# Designing a minibinder against the KH domain of yeast SCP160

The target is a KH domain of Protein SCP160 from Saccharomyces cerevisiae.

Target sequence: GHKMVINVPAEHVPRIIGKNGDNINDIRAEYGVEMDFLQKSTDPKAQETGEVELEITGSRQNIKDAAKRV

Starting minibinder: SMLSYILLEFYKYIREGKGPEEVIKLAEEIIVLYLKQNPNLTEEEFMKNMLEIFDQVGQEPGEEDIEELREIYRKVKSQ

All structures and binding effects described here are computed predictions and should not be taken as measurements.

## p.Ser1Arg/p.Tyr11Val

Does p.Ser1Arg/p.Tyr11Val outperform the starting design, our first incumbent?

Prediction: No, it underperforms badly.

The binder's Tyr11, in helix 1, rests on the target's Ile17 and Ile24 and hydrogen-bonds to its Arg28, while binder Ser1 has no stable contact. The variant cannot be placed reliably. Valine's short reach is the likelier cause, though both substitutions could contribute.

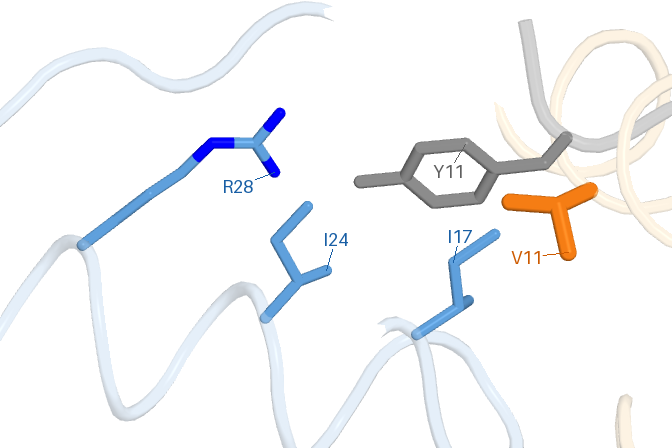
Position 11 in p.Tyr11Val beside target Ile17, Ile24 and Arg28, with the old side chain gray, the new one orange and target residues blue. Dashes in these pictures mark polar contacts in a single prediction; only those that persist from model to model count as bonds in the text.

## p.Glu9Trp

Could p.Glu9Trp weaken the interaction with the target?

Prediction: Yes, it likely weakens it severely.

The binder's Glu9, also in helix 1, hydrogen-bonds to the backbone and side chain of Ser41 in a target loop. With tryptophan, no convincing complex forms. A bulky ring probably cannot replace the carboxylate at this polar spot.

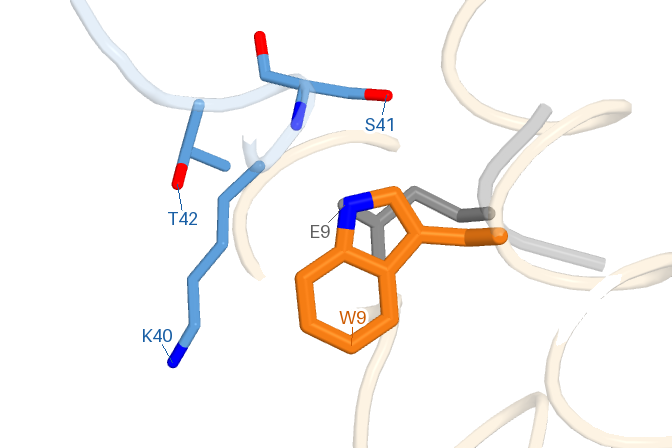
The p.Glu9Trp variant laid onto the incumbent's pose, near target Lys40, Ser41 and Thr42.

## p.Ser1His/p.Tyr5Gly

How does p.Ser1His/p.Tyr5Gly fare against the incumbent?

Prediction: It fares far worse.

The binder's Tyr5, in helix 1, nestles among target Ala10, Ser41, Ala46 and Val52, with hydrogen bonds to Ser41 and Ala46. The variant's binding mode is uncertain. Glycine would empty this pocket and loosen the helix, a more plausible cause than histidine at the free end of the chain.

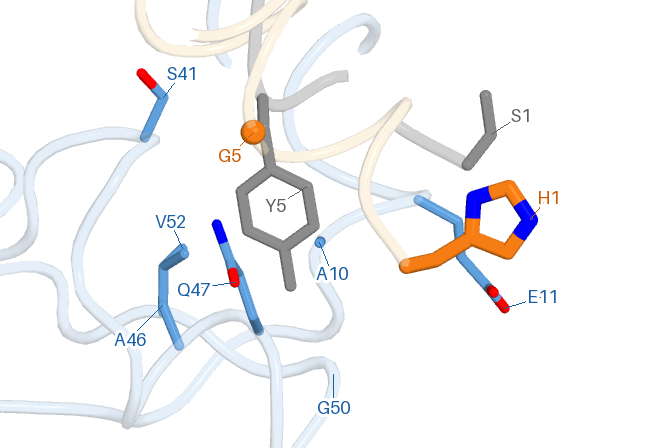
The p.Ser1His/p.Tyr5Gly design, with target Ala10, Ser41, Ala46 and Val52.

## p.Leu8Trp/p.Leu33Lys

What happens to binding when the binder carries p.Leu8Trp/p.Leu33Lys?

Prediction: Binding probably deteriorates sharply.

Binder Leu8, in helix 1, fits against target Val13 and Phe37, while binder Leu33, in helix 2, only grazes target Thr42. No dependable pose emerges. Tryptophan may overfill a leucine-sized space, or lysine may disturb the binder's own packing.

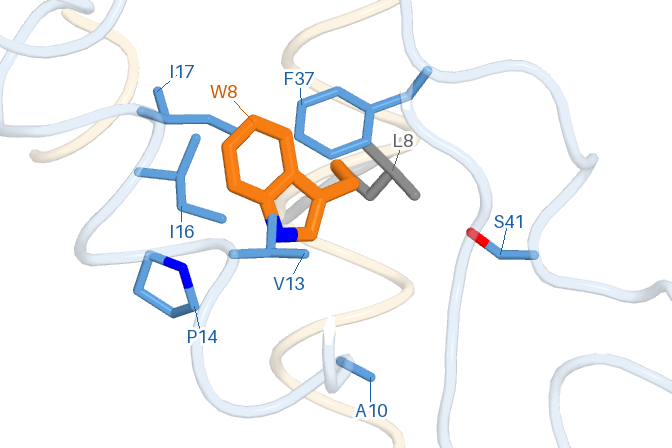
The p.Leu8Trp side chain laid onto the incumbent's pose, near target Val13, Pro14 and Phe37.

## p.Ser1Asp/p.Tyr5Ile

What does p.Ser1Asp/p.Tyr5Ile do to binding?

Prediction: It weakens binding greatly.

The modelled complex loses its defined arrangement. Isoleucine keeps binder position 5 hydrophobic, but is probably too short to span the target's Ala10 and Ala46 as the ring does. An effect of the binder's new Asp1 cannot be excluded.

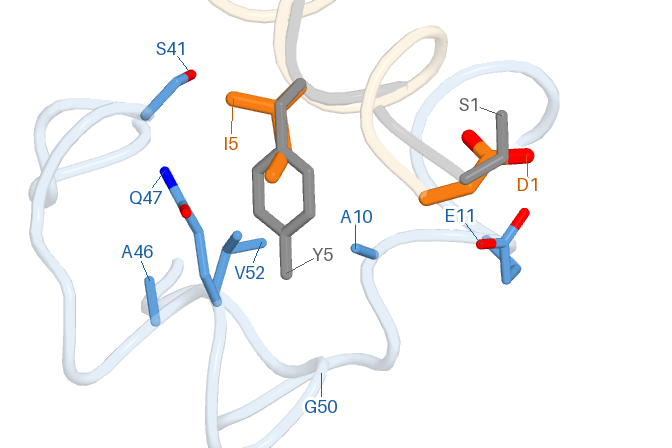
The p.Ser1Asp/p.Tyr5Ile variant laid onto the incumbent's pose, with target Ala10, Ser41, Ala46 and Val52.

## p.Tyr5Arg

Is it fair to say that p.Tyr5Arg outperforms the incumbent?

Prediction: No, it falls far short.

This substitution alone leaves the binder without a credible pose. Arginine has length, but its flexible, charged side chain seems ill suited to a pocket lined by the target's alanines and Val52.

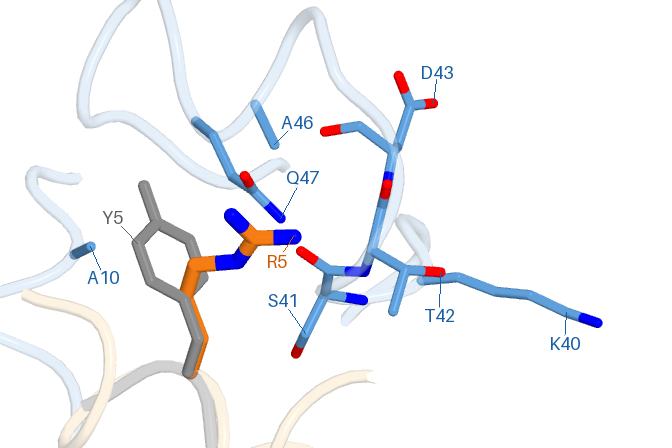
The p.Tyr5Arg variant laid onto the incumbent's pose, near target Ala10, Ser41 and Ala46.

## p.Tyr5Leu/p.Glu9Tyr

Could p.Tyr5Leu/p.Glu9Tyr weaken the interaction?

Prediction: Yes, it likely does, and by a lot.

Both original binder residues grip target Ser41, and the variant finds no reliable position. Leucine lacks the flat ring of Tyr5, and tyrosine lacks the carboxylate of Glu9. Either loss might be enough.

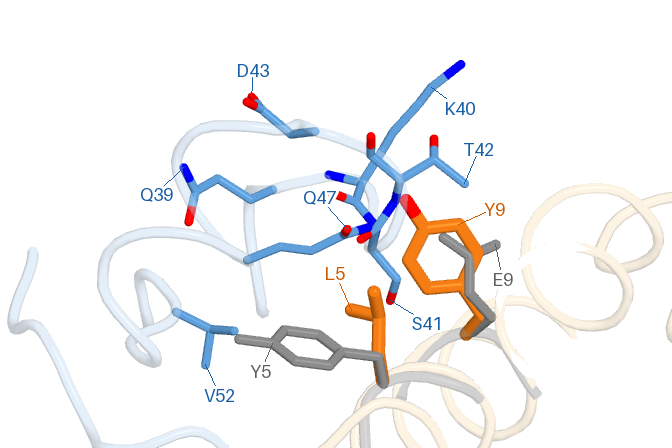
The p.Tyr5Leu/p.Glu9Tyr variant laid onto the incumbent's pose, near target Ser41, Thr42 and Val52.

## p.Tyr5Phe/p.Glu21Ser

How does p.Tyr5Phe/p.Glu21Ser compare with the incumbent?

Prediction: It fares better and becomes the incumbent.

Binder Phe5 keeps tyrosine's packing and the backbone hydrogen bond to target Ser41. It gives up the bond to target Ala46 and adds contact with target Gln47, suggesting that the ring matters more than the hydroxyl. Binder position 21, in helix 2, makes no lasting contact before or after, but may share the credit.

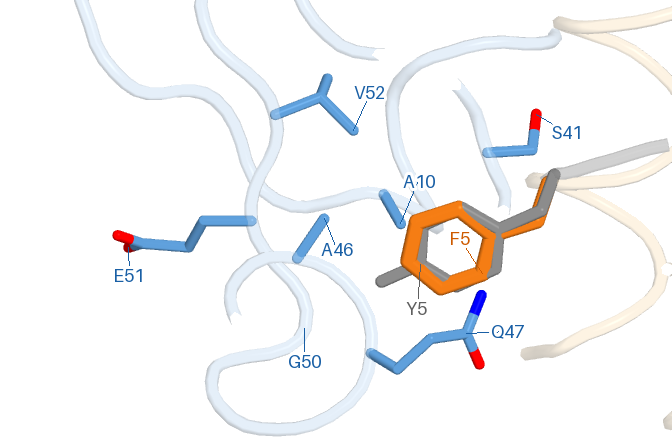
The p.Tyr5Phe substitution among target Ala10, Ser41, Ala46, Gln47 and Val52.

## p.Ser4Ile/p.Glu9Leu

What happens to binding with p.Ser4Ile/p.Glu9Leu?

Prediction: It probably drops steeply.

In the incumbent, binder Ser4 hydrogen-bonds to the backbone of target Ala10 and touches target Pro14, while binder Glu9 lies against target Ser41. The variant has no trustworthy pose. Isoleucine may crowd the target helix, or leucine may suit the polar loop poorly.

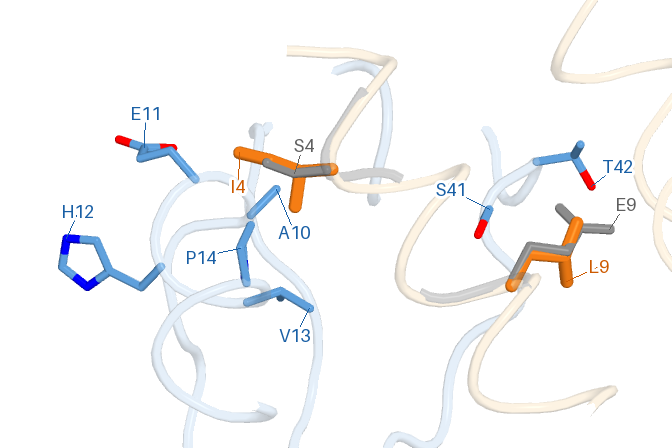
The p.Ser4Ile/p.Glu9Leu variant laid onto the incumbent's pose, near target Ala10, Pro14 and Ser41.

## p.Tyr11Ile

What does p.Tyr11Ile do to binding?

Prediction: It weakens binding drastically.

Binder Tyr11 leans on target Ile17 and hydrogen-bonds to target Arg28, and with isoleucine the complex is no longer well defined. As with valine, hydrophobicity alone seems insufficient. The site appears to want a long ring with a polar tip.

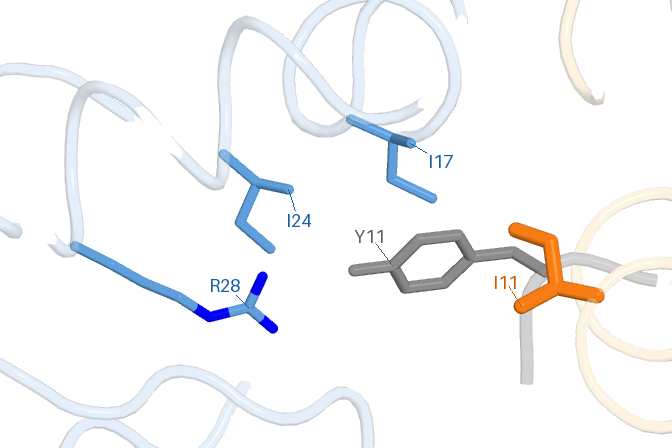
The p.Tyr11Ile substitution beside target Ile17, Ile24 and Arg28.

## p.Glu9Leu/p.Lys12Met

Does p.Glu9Leu/p.Lys12Met outperform the incumbent?

Prediction: No, it trails by a wide margin.

Binder Lys12, in helix 1, donates hydrogen bonds to the backbone of target Phe37 and Gln39. Methionine has a similar shape but no amine to do this, and the variant gains no firm placement. The loss of binder Glu9 could also be responsible.

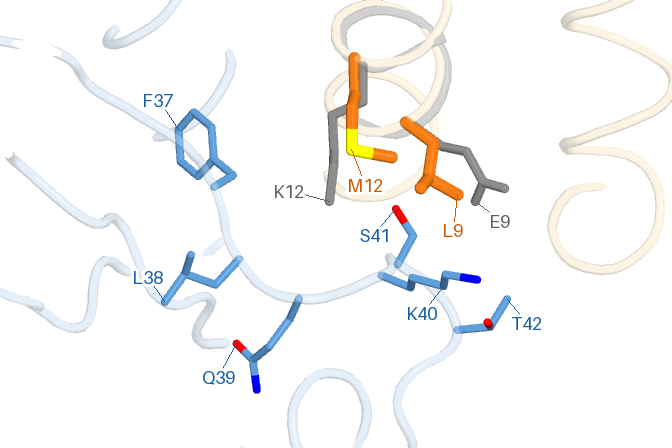
The p.Glu9Leu/p.Lys12Met variant laid onto the incumbent's pose, near target Phe37, Gln39 and Ser41.

## p.Lys12Phe/p.Arg15Asp

Could p.Lys12Phe/p.Arg15Asp weaken the interaction?

Prediction: Yes, it likely weakens it substantially.

Binder Arg15, in helix 1, sits close to the like-charged target Arg28, so aspartate might relieve some repulsion. However, phenylalanine cannot make the hydrogen bonds of binder Lys12, and no clear pose results. Any benefit from the charge reversal remains unknown.

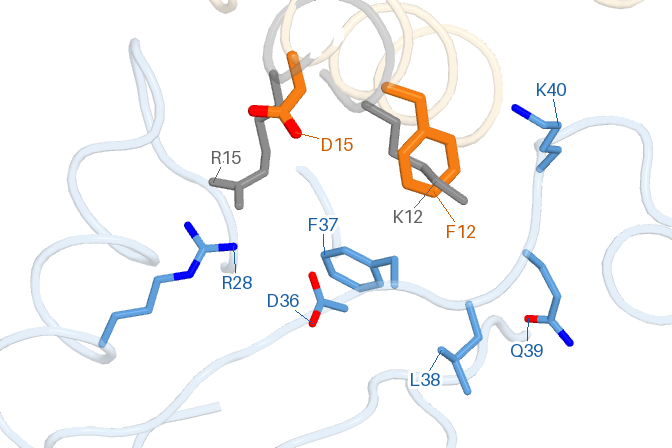
The p.Lys12Phe/p.Arg15Asp substitutions near target Arg28, Phe37 and Gln39.

## p.Phe5Val

How does p.Phe5Val fare against the incumbent?

Prediction: It fares much worse.

Binder Phe5 reaches target Ala10, Ser41, Ala46, Gln47 and Val52, whereas the valine variant cannot be positioned with confidence. This lone substitution supports the inference that the pocket needs an aromatic ring.

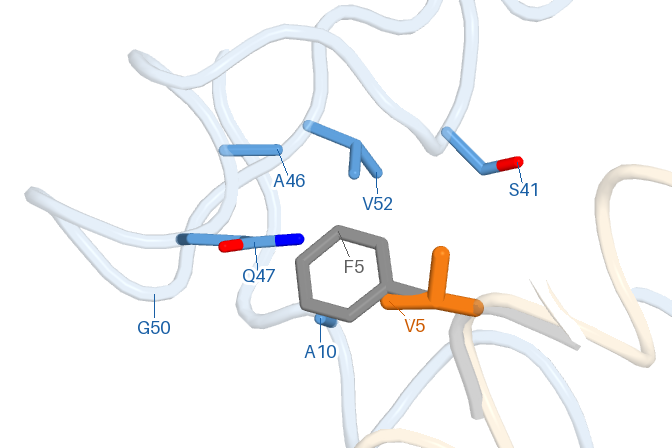
The p.Phe5Val substitution among target Ala10, Ser41, Ala46, Gln47 and Val52.

## p.Leu7Lys/p.Gln56Ala

What happens to binding when the binder carries p.Leu7Lys/p.Gln56Ala?

Prediction: Binding probably deteriorates heavily.

Binder Leu7, in helix 1, and Gln56, in helix 3, both cover target Pro14, and Gln56 also hydrogen-bonds to its backbone. The variant lacks a reliable pose. Adding a charge and shortening a side chain may together leave the proline poorly covered.

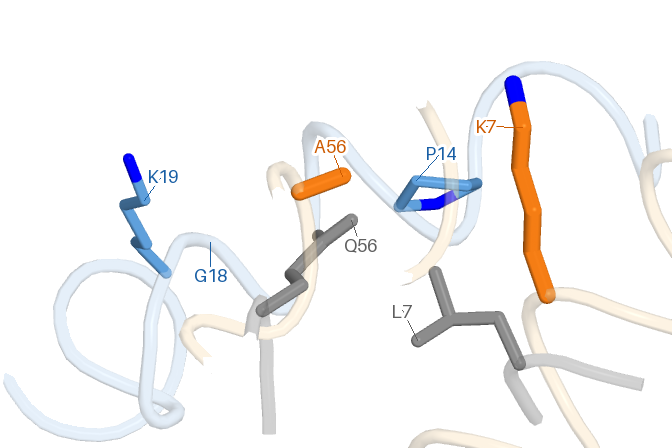
The p.Leu7Lys/p.Gln56Ala substitutions near target Pro14, Gly18 and Lys19.

## p.Ser4Pro/p.Glu60Lys

What does p.Ser4Pro/p.Glu60Lys do to binding?

Prediction: It strengthens binding, and both substitutions are kept.

Binder Pro4 still touches target Ala10, but loses serine's hydrogen bond and its contact with target Pro14. Binder Lys12 also lets go of target Gln39, and binder position 60, in a loop, has no steady contact either way. The contacts do not explain the gain. Proline might stabilize the start of helix 1, or lysine might improve the charge balance.

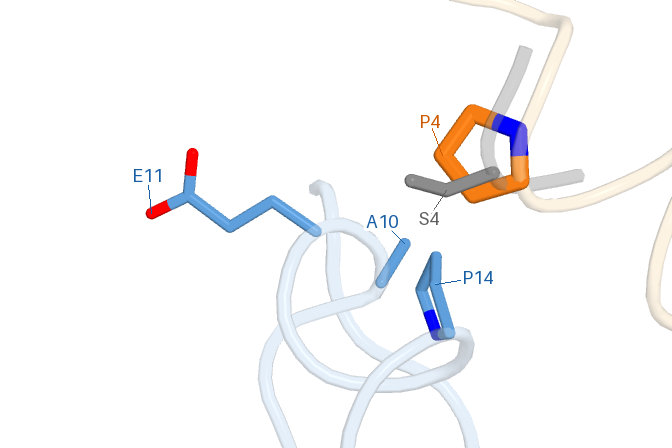
The p.Ser4Pro substitution beside target Ala10, Glu11 and Pro14.

## p.Gln56Phe

Is it fair to say that p.Gln56Phe outperforms the incumbent?

Prediction: Yes, it does, and it becomes the incumbent.

Binder Phe56 gives up glutamine's hydrogen bond to target Pro14, but spreads across Pro14 and the target loop residues Gly18 and Lys19. Its backbone bond to target Asn20 survives. Elsewhere, binder Lys12 regains target Gln39, while binder Phe5 slips off target Gln47. A broad ring lying over proline and glycine seems worth more than the lost bond.

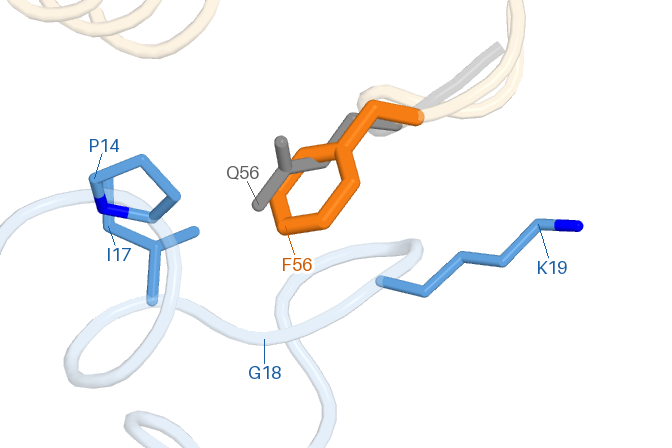
The p.Gln56Phe substitution beside target Pro14, Ile17, Gly18 and Lys19.

## p.Tyr11Arg/p.Lys12Phe

Could p.Tyr11Arg/p.Lys12Phe weaken the interaction?

Prediction: Yes, it likely weakens it greatly.

Binder Arg11 still touches target Ile17, but replaces the hydrogen bond to target Arg28 with a like-charge encounter. Binder Phe12 merely rests on target Gln39, without lysine's bonds to the backbone. The binder's Glu29 and Ile30 leave target Thr42, and its Gly58 releases target Asn20. Added packing by binder Phe5 and Phe56 apparently cannot compensate.

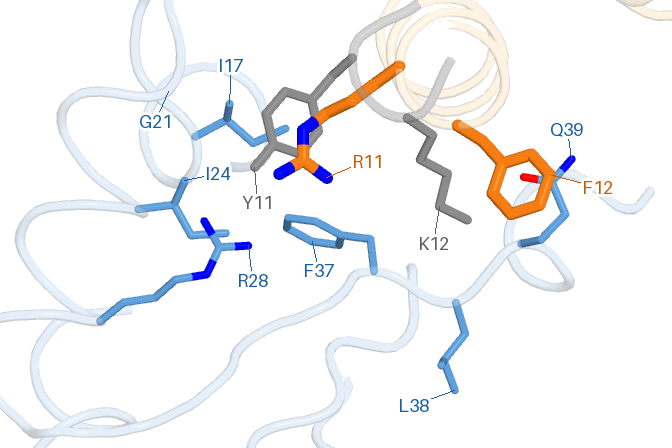
The p.Tyr11Arg/p.Lys12Phe substitutions near target Ile17, Arg28, Phe37 and Gln39.

## p.Met2Ser/p.Gln37Asn

How does p.Met2Ser/p.Gln37Asn compare with the incumbent?

Prediction: It fares better, and both substitutions are kept.

Binder Met2 lies against target Gln47, which Ser2 only brushes. Binder Gln37, in helix 2, grazes the same residue, while Asn37 has no stable contact. Meanwhile, binder Phe5 picks up target Gln47 and Gly50, and binder Leu33 reaches Gln47 too. The smaller side chains may let this corner settle closer, though neither is tested alone.

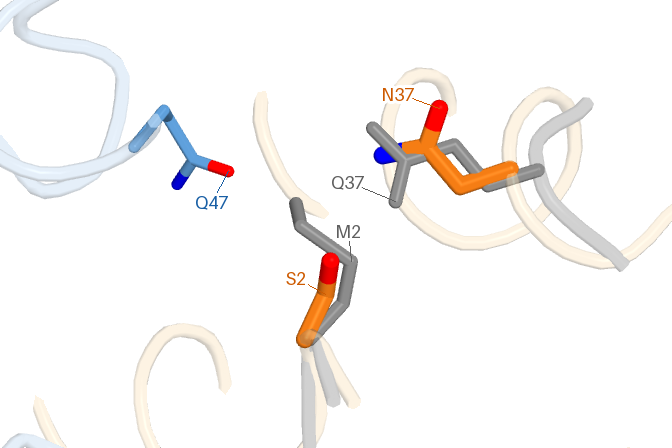
The p.Met2Ser/p.Gln37Asn substitutions near target Gln47.

## The resulting design

The best design carries p.Met2Ser/p.Ser4Pro/p.Tyr5Phe/p.Glu21Ser/p.Gln37Asn/p.Gln56Phe/p.Glu60Lys. It is predicted to bind far better than the starting design, with a confidently modelled interface.

Final sequence: SSLPFILLEFYKYIREGKGPSEVIKLAEEIIVLYLKNNPNLTEEEFMKNMLEIFDFVGQKPGEEDIEELREIYRKVKSQ

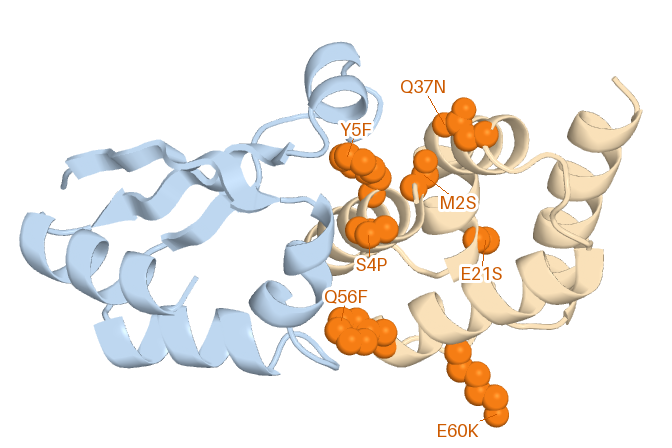
The final complex, with the target pale blue, the binder pale orange and the side chains that differ from the start as orange spheres.

## What this target wants from a binder

The predictions favor an interface carried by binder helix 1. Position 5 wants an aromatic ring for the pocket around target Ala10, Ala46 and Val52, and position 11 wants tyrosine to bridge target Ile17 and Arg28. Glutamate at position 9 suits target Ser41. Designs that replace binder Leu7, Leu8 or Lys12 also fare poorly, though always alongside another substitution. It seems prudent to keep the leucines against target Pro14, Val13 and Phe37, and the lysine on the backbone of target Phe37 and Gln39.

In helix 3, the predictions favor phenylalanine at position 56, over target Pro14, Gly18 and Lys19. The final model also shows salt bridges from binder Glu29 to target Lys40 and from binder Asp55 to target Lys19, neither tested directly. Proline at binder position 4 and smaller residues at positions 2 and 37 appear in favored designs, without individual proof.

The predictions argue against non-aromatic residues at binder position 5, hydrophobic or aromatic replacements for Glu9 and Lys12, and short or positively charged side chains at position 11.